The target was a mannitol/fructose-specific IIA domain (Ntr-type) of the phosphotransferase system from Betaproteobacteria.

Target sequence: MSLIAELLPPSNVVIDLDASSKKRVFEQAGLLFENNHGIAHSVVFDSLFSRERLGSTGLGQGIAIPHGRIKGLKDAAGAFLRLATPVQFDAPDGRPVNMLFVLLVPEQANERHLQLLSELAQMFSDRDFRERLLDAPDAATIHSLFASWGPHATDERRAAV

Its binding site combined two helical stretches, a strand, nearby loops and the C-terminal tail, placing leucines among charged and polar side chains. The starting design was a 63-residue minibinder that met this surface with two helices and the loop between them.

Starting binder sequence: SALRRFRRFALYVLRLAVAPDPADYPTMEDFVRVFRRAMESEGDEMTDDEVREAERVYREVLG

Co-folded model of the target and the binder:
């Protein structure tokens, strides 16, 4: 099981999120983390936005990985958001974003933060994984895709390819 | 080429790791170690050229 699946509870997976701008997406992410983890939504929003101002967290191929550090957070927490309508995110490939993984980490977790970002970037560079996330019918399926992902996650079924 | 694709990926990861507080930047050693682990989890061994490229990328972005 990937490091990412350990920090992504099923309640943090959202499909068809109705948000029309980057700022609106961050507001909705803040509300989700407040509702599910008790982190004040303004604190989440400010952390995500402060990082985003240094340069877009868009990865390309319709993906963004907004992230930030939260003072007082004990363990990293993640959320996956699939948007109802793609949103402009200033991604390096010029494409709008349709899926986001929002990552919150404790302060002073520099190596772990980099490790989590690296794994996320690796996951989302996998075209088959991106397509399965887009086509998934519900949040439980999306969570299962994250839980089963790995370079060798489907080795028996992929041995022929 | 494989080295160009590697460089693009290394740049994406490192740009994501930028933080408002410079004390939160990874060190070069941490970046190379984490990036090596990521490559090896895909069944690839990180070549000497890729290590040097990762170090060059680090210096360009955070150095």
């Amino acid at each position: 099981m990937s490091l990412i699946a350990e920090l992504l509870p099923p309640s943090n997976v959202v499909i068809d999120l109705d948000a029309s701008s980057k700022k609106r997406v961050f507001e909705q992410a803040g509300l989700l983390f407040e509702n599910n983890h008790g982190i004040a939504h303004s604190v989440v929003f400010d952390s995500l936005f402060s990082r985003e101002r240094l340069g877009s967290t868009g990865l390309g191929q319709g993906i963004a990985i907004p992230h930030g550090r939260i003072k007082g957070l004990k363990d990293a927490a993640g959320a996956f958001l699939r948007l109802a309508t793609p949103v402009q995110f200033d991604a390096p490939d010029g494409r709008p974003v349709n899926m986001l993984f929002v990552l919150l980490v404790p302060e002073q977790a520099n190596e772990r933060h980099l490790q989590l970002l690296s794994e996320l970037a690796q996951m989302f560079s996998d075209r088959d994984f991106r397509e399965r996330l887009l086509d998934a019918p519900d949040a439980a399926t999306i969570h299962s895709l994250f839980a089963s992902w790995g370079p060798h996650a489907t080795d028996e079924r992929r041995a022929a390819v | 080429s494989a080295l160009r694709r590697f460089r693009r990926f290394a740049l994406y990861v490192l740009r994501l790791a930028v933080a408002p507080d410079p004390a939160d930047y990874p060190t070069m050693e941490d970046f190379v170690r984490v990036f090596r682990r990521a490559m090896e989890s895909e069944g690839d061994e990180m070549t000497d050229d890729e290590v040097r490229e990762a170090e060059r990328v680090y210096r360009e972005v955070l150095g």

All structures and binding effects described here were predicted by a model, and experiments might show otherwise. Each candidate was made by replacing binder residues in the current lead, initially the starting design, and was compared with that lead.

The first candidate, D30Q in the second helix, gave a predicted gain and became the current lead. The aspartate had sat close to the like-charged target E111, whereas glutamine rested against that residue. Removing the negative charge probably relieved a repulsion.

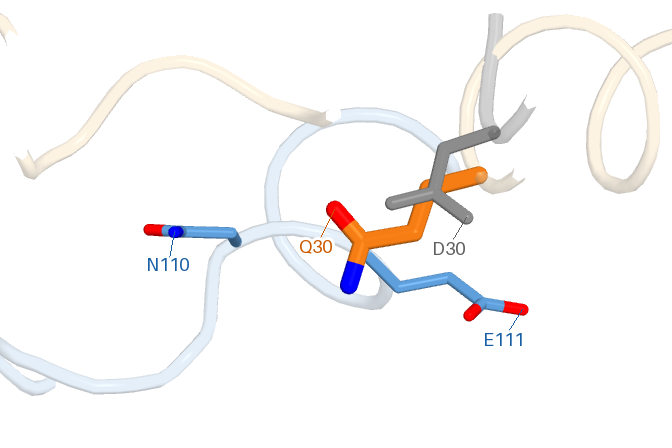
D30Q is shown beside target N110 and E111, with the old side chain in gray, the new one in orange and target residues in blue. Only one of the repeated predictions is pictured each time, with dashes for its possible hydrogen bonds; some don't hold up in repeat predictions, and the text doesn't count them.

Combining R5V, D24E and F31K made predicted binding much weaker. In the lead, binder R5 had grazed target A159, loop residue D24 had formed a salt bridge and a backbone hydrogen bond with target R69, and F31 had leaned on target L114. The candidate could not be placed reliably. A charge beside that leucine may have been costly, but the replacements were not tested separately.

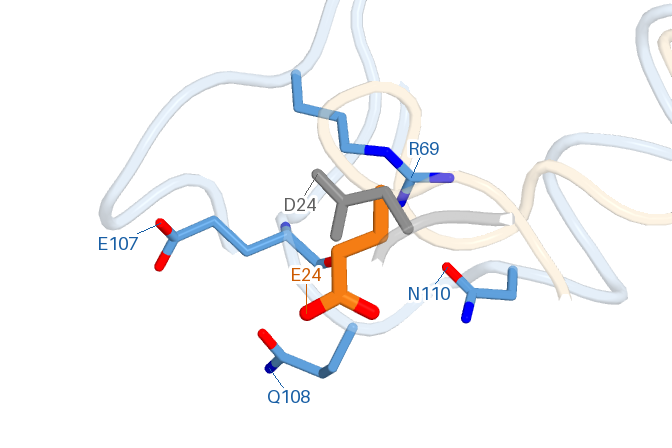
D24E is overlaid on the earlier design's pose, near target R69, E107, Q108 and N110.

L16N, at the end of the first helix, caused a large predicted loss. The leucine had touched target T57 while hydrogen-bonding through the backbone to target R51 and H67. No dependable arrangement emerged with asparagine, whose polar amide may have been a poor substitute for a hydrophobic side chain.

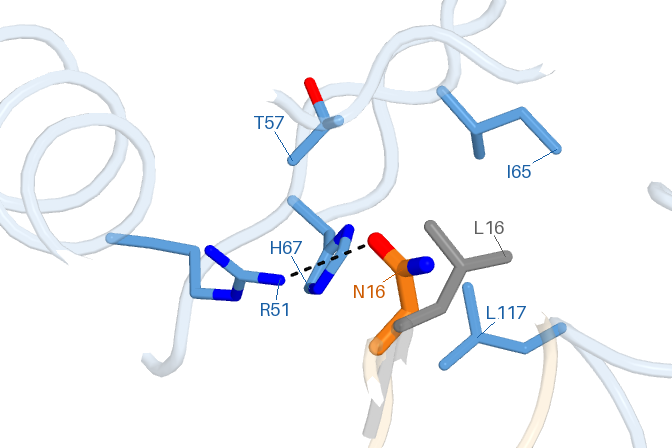
L16N is shown among target R51, T57, I65, H67 and L117.

With P20E in the loop, predicted binding was weaker. Proline had lain against target S50 and L54. Glutamate kept the latter contact and formed a salt bridge with target R53, but this apparently did not compensate for the ring's fit or rigidity.

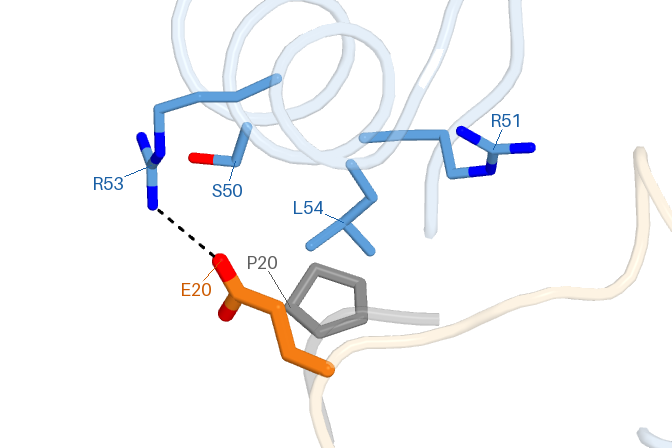
P20E appears with target S50, R51, R53 and L54.

P20A, at the same position, produced a large predicted loss. The proline contacts with target S50 and L54 gave way to an uncertain placement of the whole binder. Both replacements were consistent with proline holding the loop in a useful shape by restricting backbone rotation.

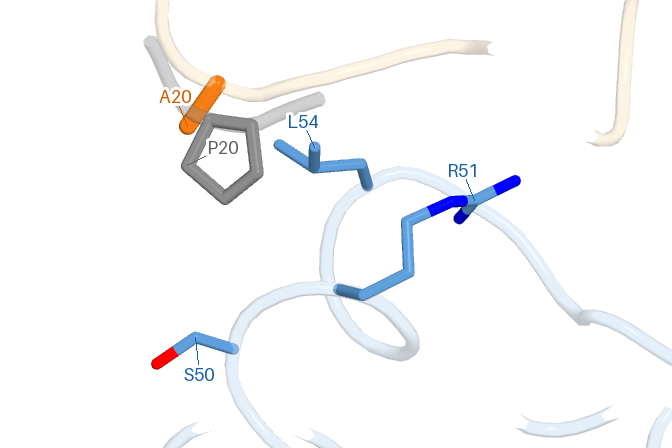
P20A is shown next to target S50, R51 and L54.

The first-helix replacement V13Y left predicted binding far weaker. Valine had fitted against target L114 and S118, and tyrosine also reached target L117. However, the binder shifted, losing backbone hydrogen bonds from its L16 to target R51 and from its D24 to target R69. The ring was probably too bulky for this space.

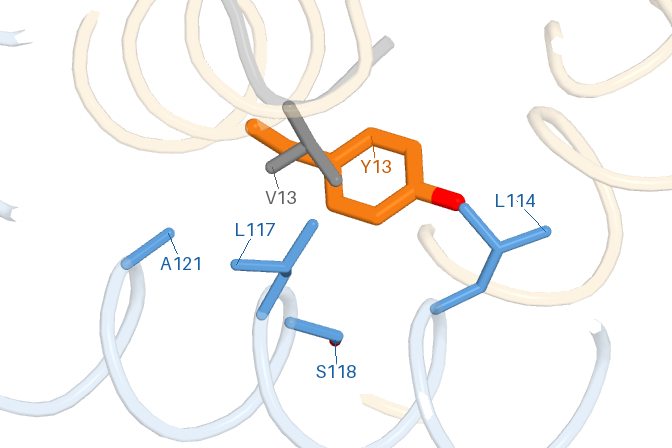
V13Y is drawn with target L114, L117, S118 and A121.

A large predicted loss followed L16S. Serine preserved the backbone hydrogen bonds to target R51 and H67, but touched target L117 in place of T57. Together with the asparagine result, this suggested that the position needed hydrophobic bulk as well as its backbone bonds.

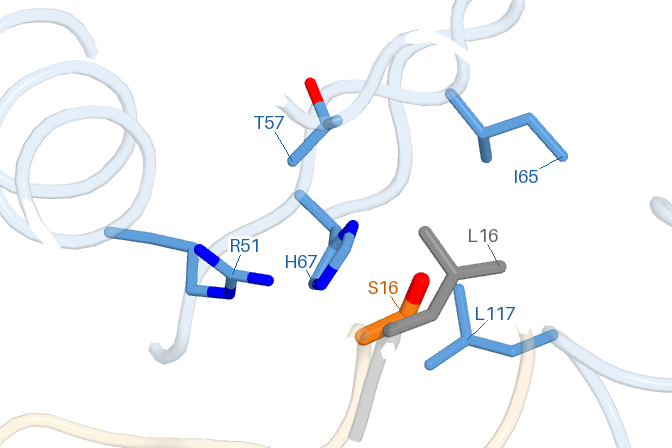
L16S appears among target R51, T57, I65, H67 and L117.

F9Y, in the first helix, weakened predicted binding. Tyrosine retained the ring's contacts with target A121 and Q122, reached target R157 and A160, and hydrogen-bonded to target S118. These additions did not explain the loss, although stripping water from a hydroxyl can cost more than its new bonds repay.

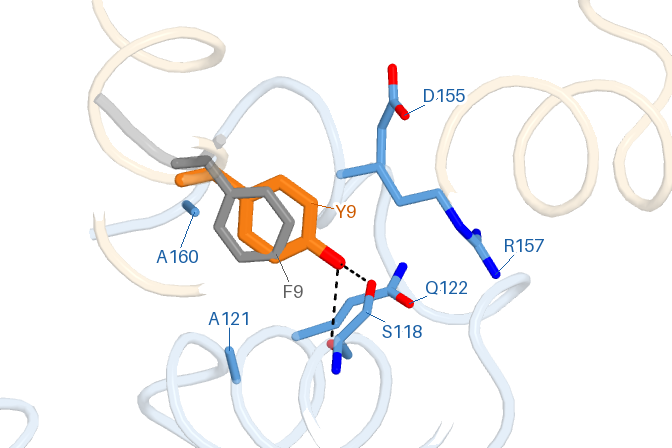
F9Y is shown with target S118, A121, Q122, R157 and A160.

Y12K, one helical turn along, brought a large predicted gain and was carried forward with D30Q. Lysine lay against target L59 just as tyrosine had, presumably through the hydrocarbon portion of its side chain. The contacts offered no clear reason for the improvement.

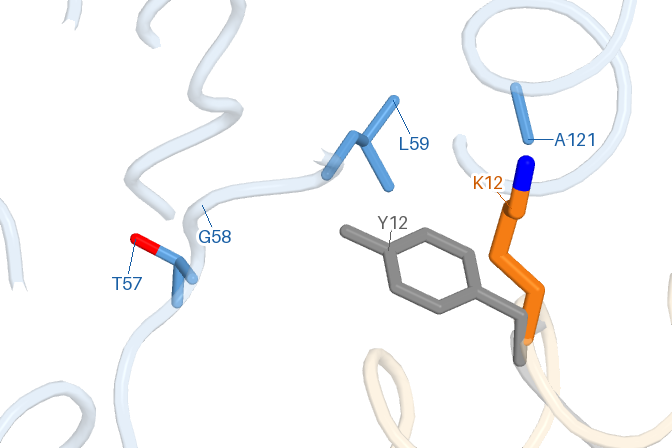
Y12K is drawn beside target T57, G58, L59 and A121.

The candidate combining F31T, M39L and D44I had much stronger predicted binding and became the current lead. In the second helix, threonine maintained the contact with target L114, and leucine the one with target V161. In the following loop, isoleucine brushed V161 where aspartate had lacked a stable partner. Binder R5 and F9 also gained contact with that valine. A more hydrophobic setting for the target's tail may have helped, though no single replacement could be credited.

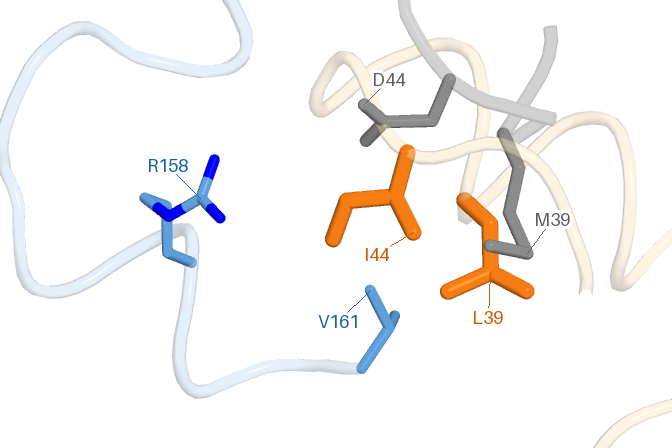
M39L and D44I are shown near target R158 and V161.

Together, V34L, L39W and E42R in the second helix led to a large predicted loss. L34 added target S118 to valine's contacts with target L114 and Q115. W39 and R42 both gave up target V161, and R42 touched target P151 instead of H152 while keeping the hydrogen bond to target Q122. Binder F9 lost V161 too, suggesting that the larger side chains collectively disturbed the fit around the tail.

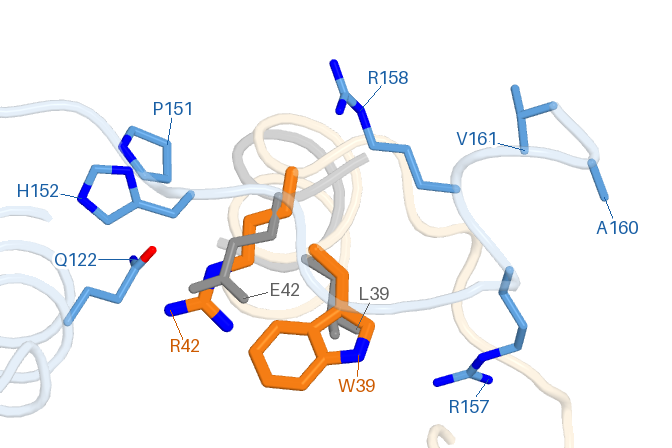
E42R and L39W appear with target Q122, P151, H152, R157 and V161.

Predicted binding was far weaker with T31L, R33D and V34Y. Binder T31 and V34 had both contacted target L114, and R33 had formed a salt bridge with target E111. The candidate yielded no trustworthy complex. Repulsion from aspartate and crowding by tyrosine were plausible causes, but neither was isolated.

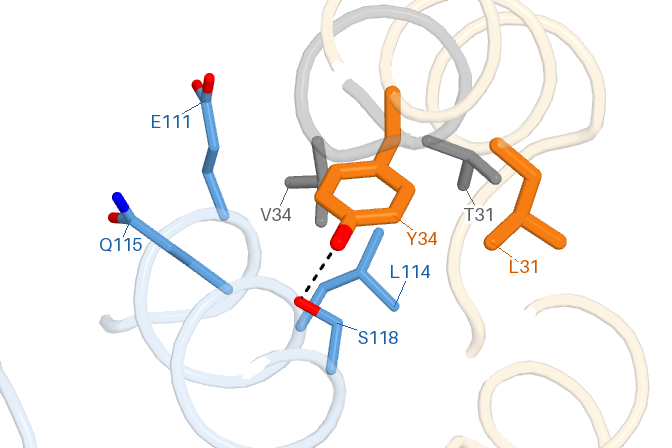
V34Y and T31L are drawn with target E111, L114, Q115 and S118.

F6A, in the first helix, resulted in a large predicted loss. Phenylalanine had only skimmed target V161, and alanine made no lasting contact. The binder nevertheless moved, and its R5 and F9 both lost hold of that valine. The ring may therefore have supported the binder's own fold or helix position.

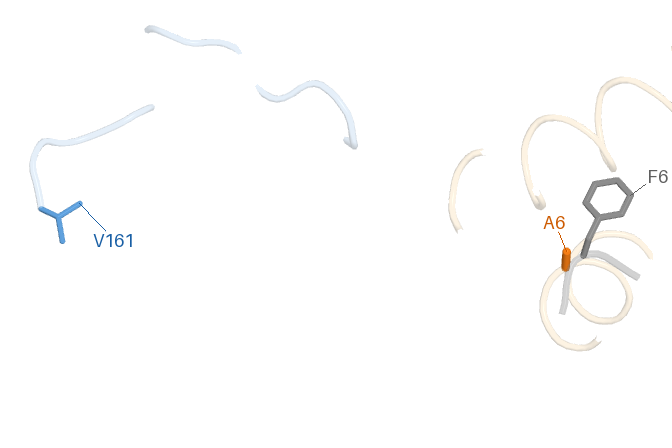
F6A is shown near target V161.

R5G left predicted binding essentially unchanged, and the current lead was retained. Arginine had hydrogen-bonded to the backbone of target A159 and rested against it and target V161, whereas glycine had no consistent partner. Those arginine contacts apparently contributed little on balance.

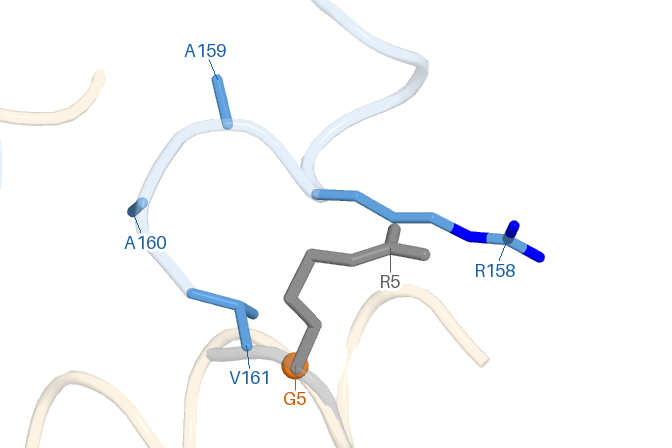
R5G appears beside target R158, A159, A160 and V161.

The loop replacement P26N sharply weakened predicted binding. Asparagine kept proline's contact with target L114 and added a hydrogen bond to the backbone of target N110. Other hydrogen bonds appeared elsewhere, but binder V13 separated from target L114, and binder R5 and F9 from target V161. As at position 20, proline may have mattered for the shape it imposed.

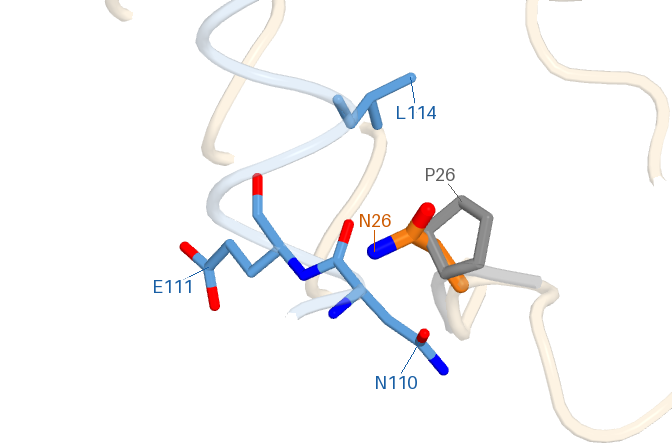
P26N is shown with target N110, E111 and L114.

The combination of R5L, L14K and R37A gave a large predicted loss. Binder R5 had engaged the target's tail, L14 had lightly touched target L114, and R37 had formed a salt bridge with target E111. The candidate's position on the target remained unresolved. Since R5G had been tolerated, the new charge at 14 or the missing bridge at 37 seemed likelier causes, though an effect of leucine at 5 was not excluded.

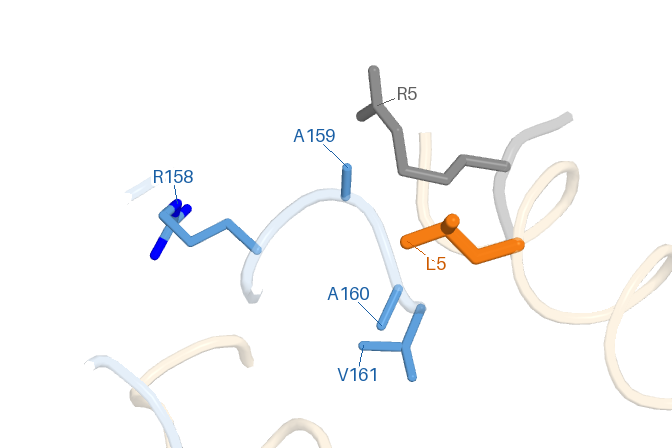
R5L is overlaid on the earlier design's pose, near target R158, A159, A160 and V161.

The best design overall carried Y12K, D30Q, F31T, M39L and D44I, and its predicted binding was much stronger than that of the starting design.

Final binder sequence: SALRRFRRFALKVLRLAVAPDPADYPTMEQTVRVFRRALESEGIEMTDDEVREAERVYREVLG

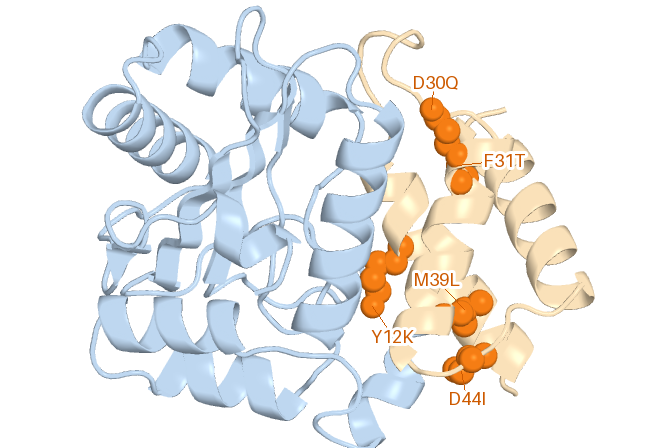
The whole final complex is shown with the target in pale blue, the binder in pale orange and side chains that differ from the start as orange spheres.

Taken together, the predictions favored hydrophobic side chains of the appropriate size along the binder's first helix: F9 near target Q122 and V161, a compact V13 against target L114 and S118, and L16 beside target T57, with F6 as a likely support. Lysine was preferred to tyrosine at 12. In the loop, they favored prolines at 20 and 26, against target L54 and L114, in a segment whose backbone bonded to target R51, R69 and N110. Facing target E111, the favored design had neutral Q30 with positive R33 and R37. It also placed T31 and V34 against target L114, and L39, E42 and I44 near target V161, although among these later positions only 30 was tested alone. The predictions argued against a negative charge near target E111, polar residues at 16, a bulky ring at 13, an added hydroxyl at 9, trimming F6 and replacing either of those prolines, even when doing so added a hydrogen bond or salt bridge.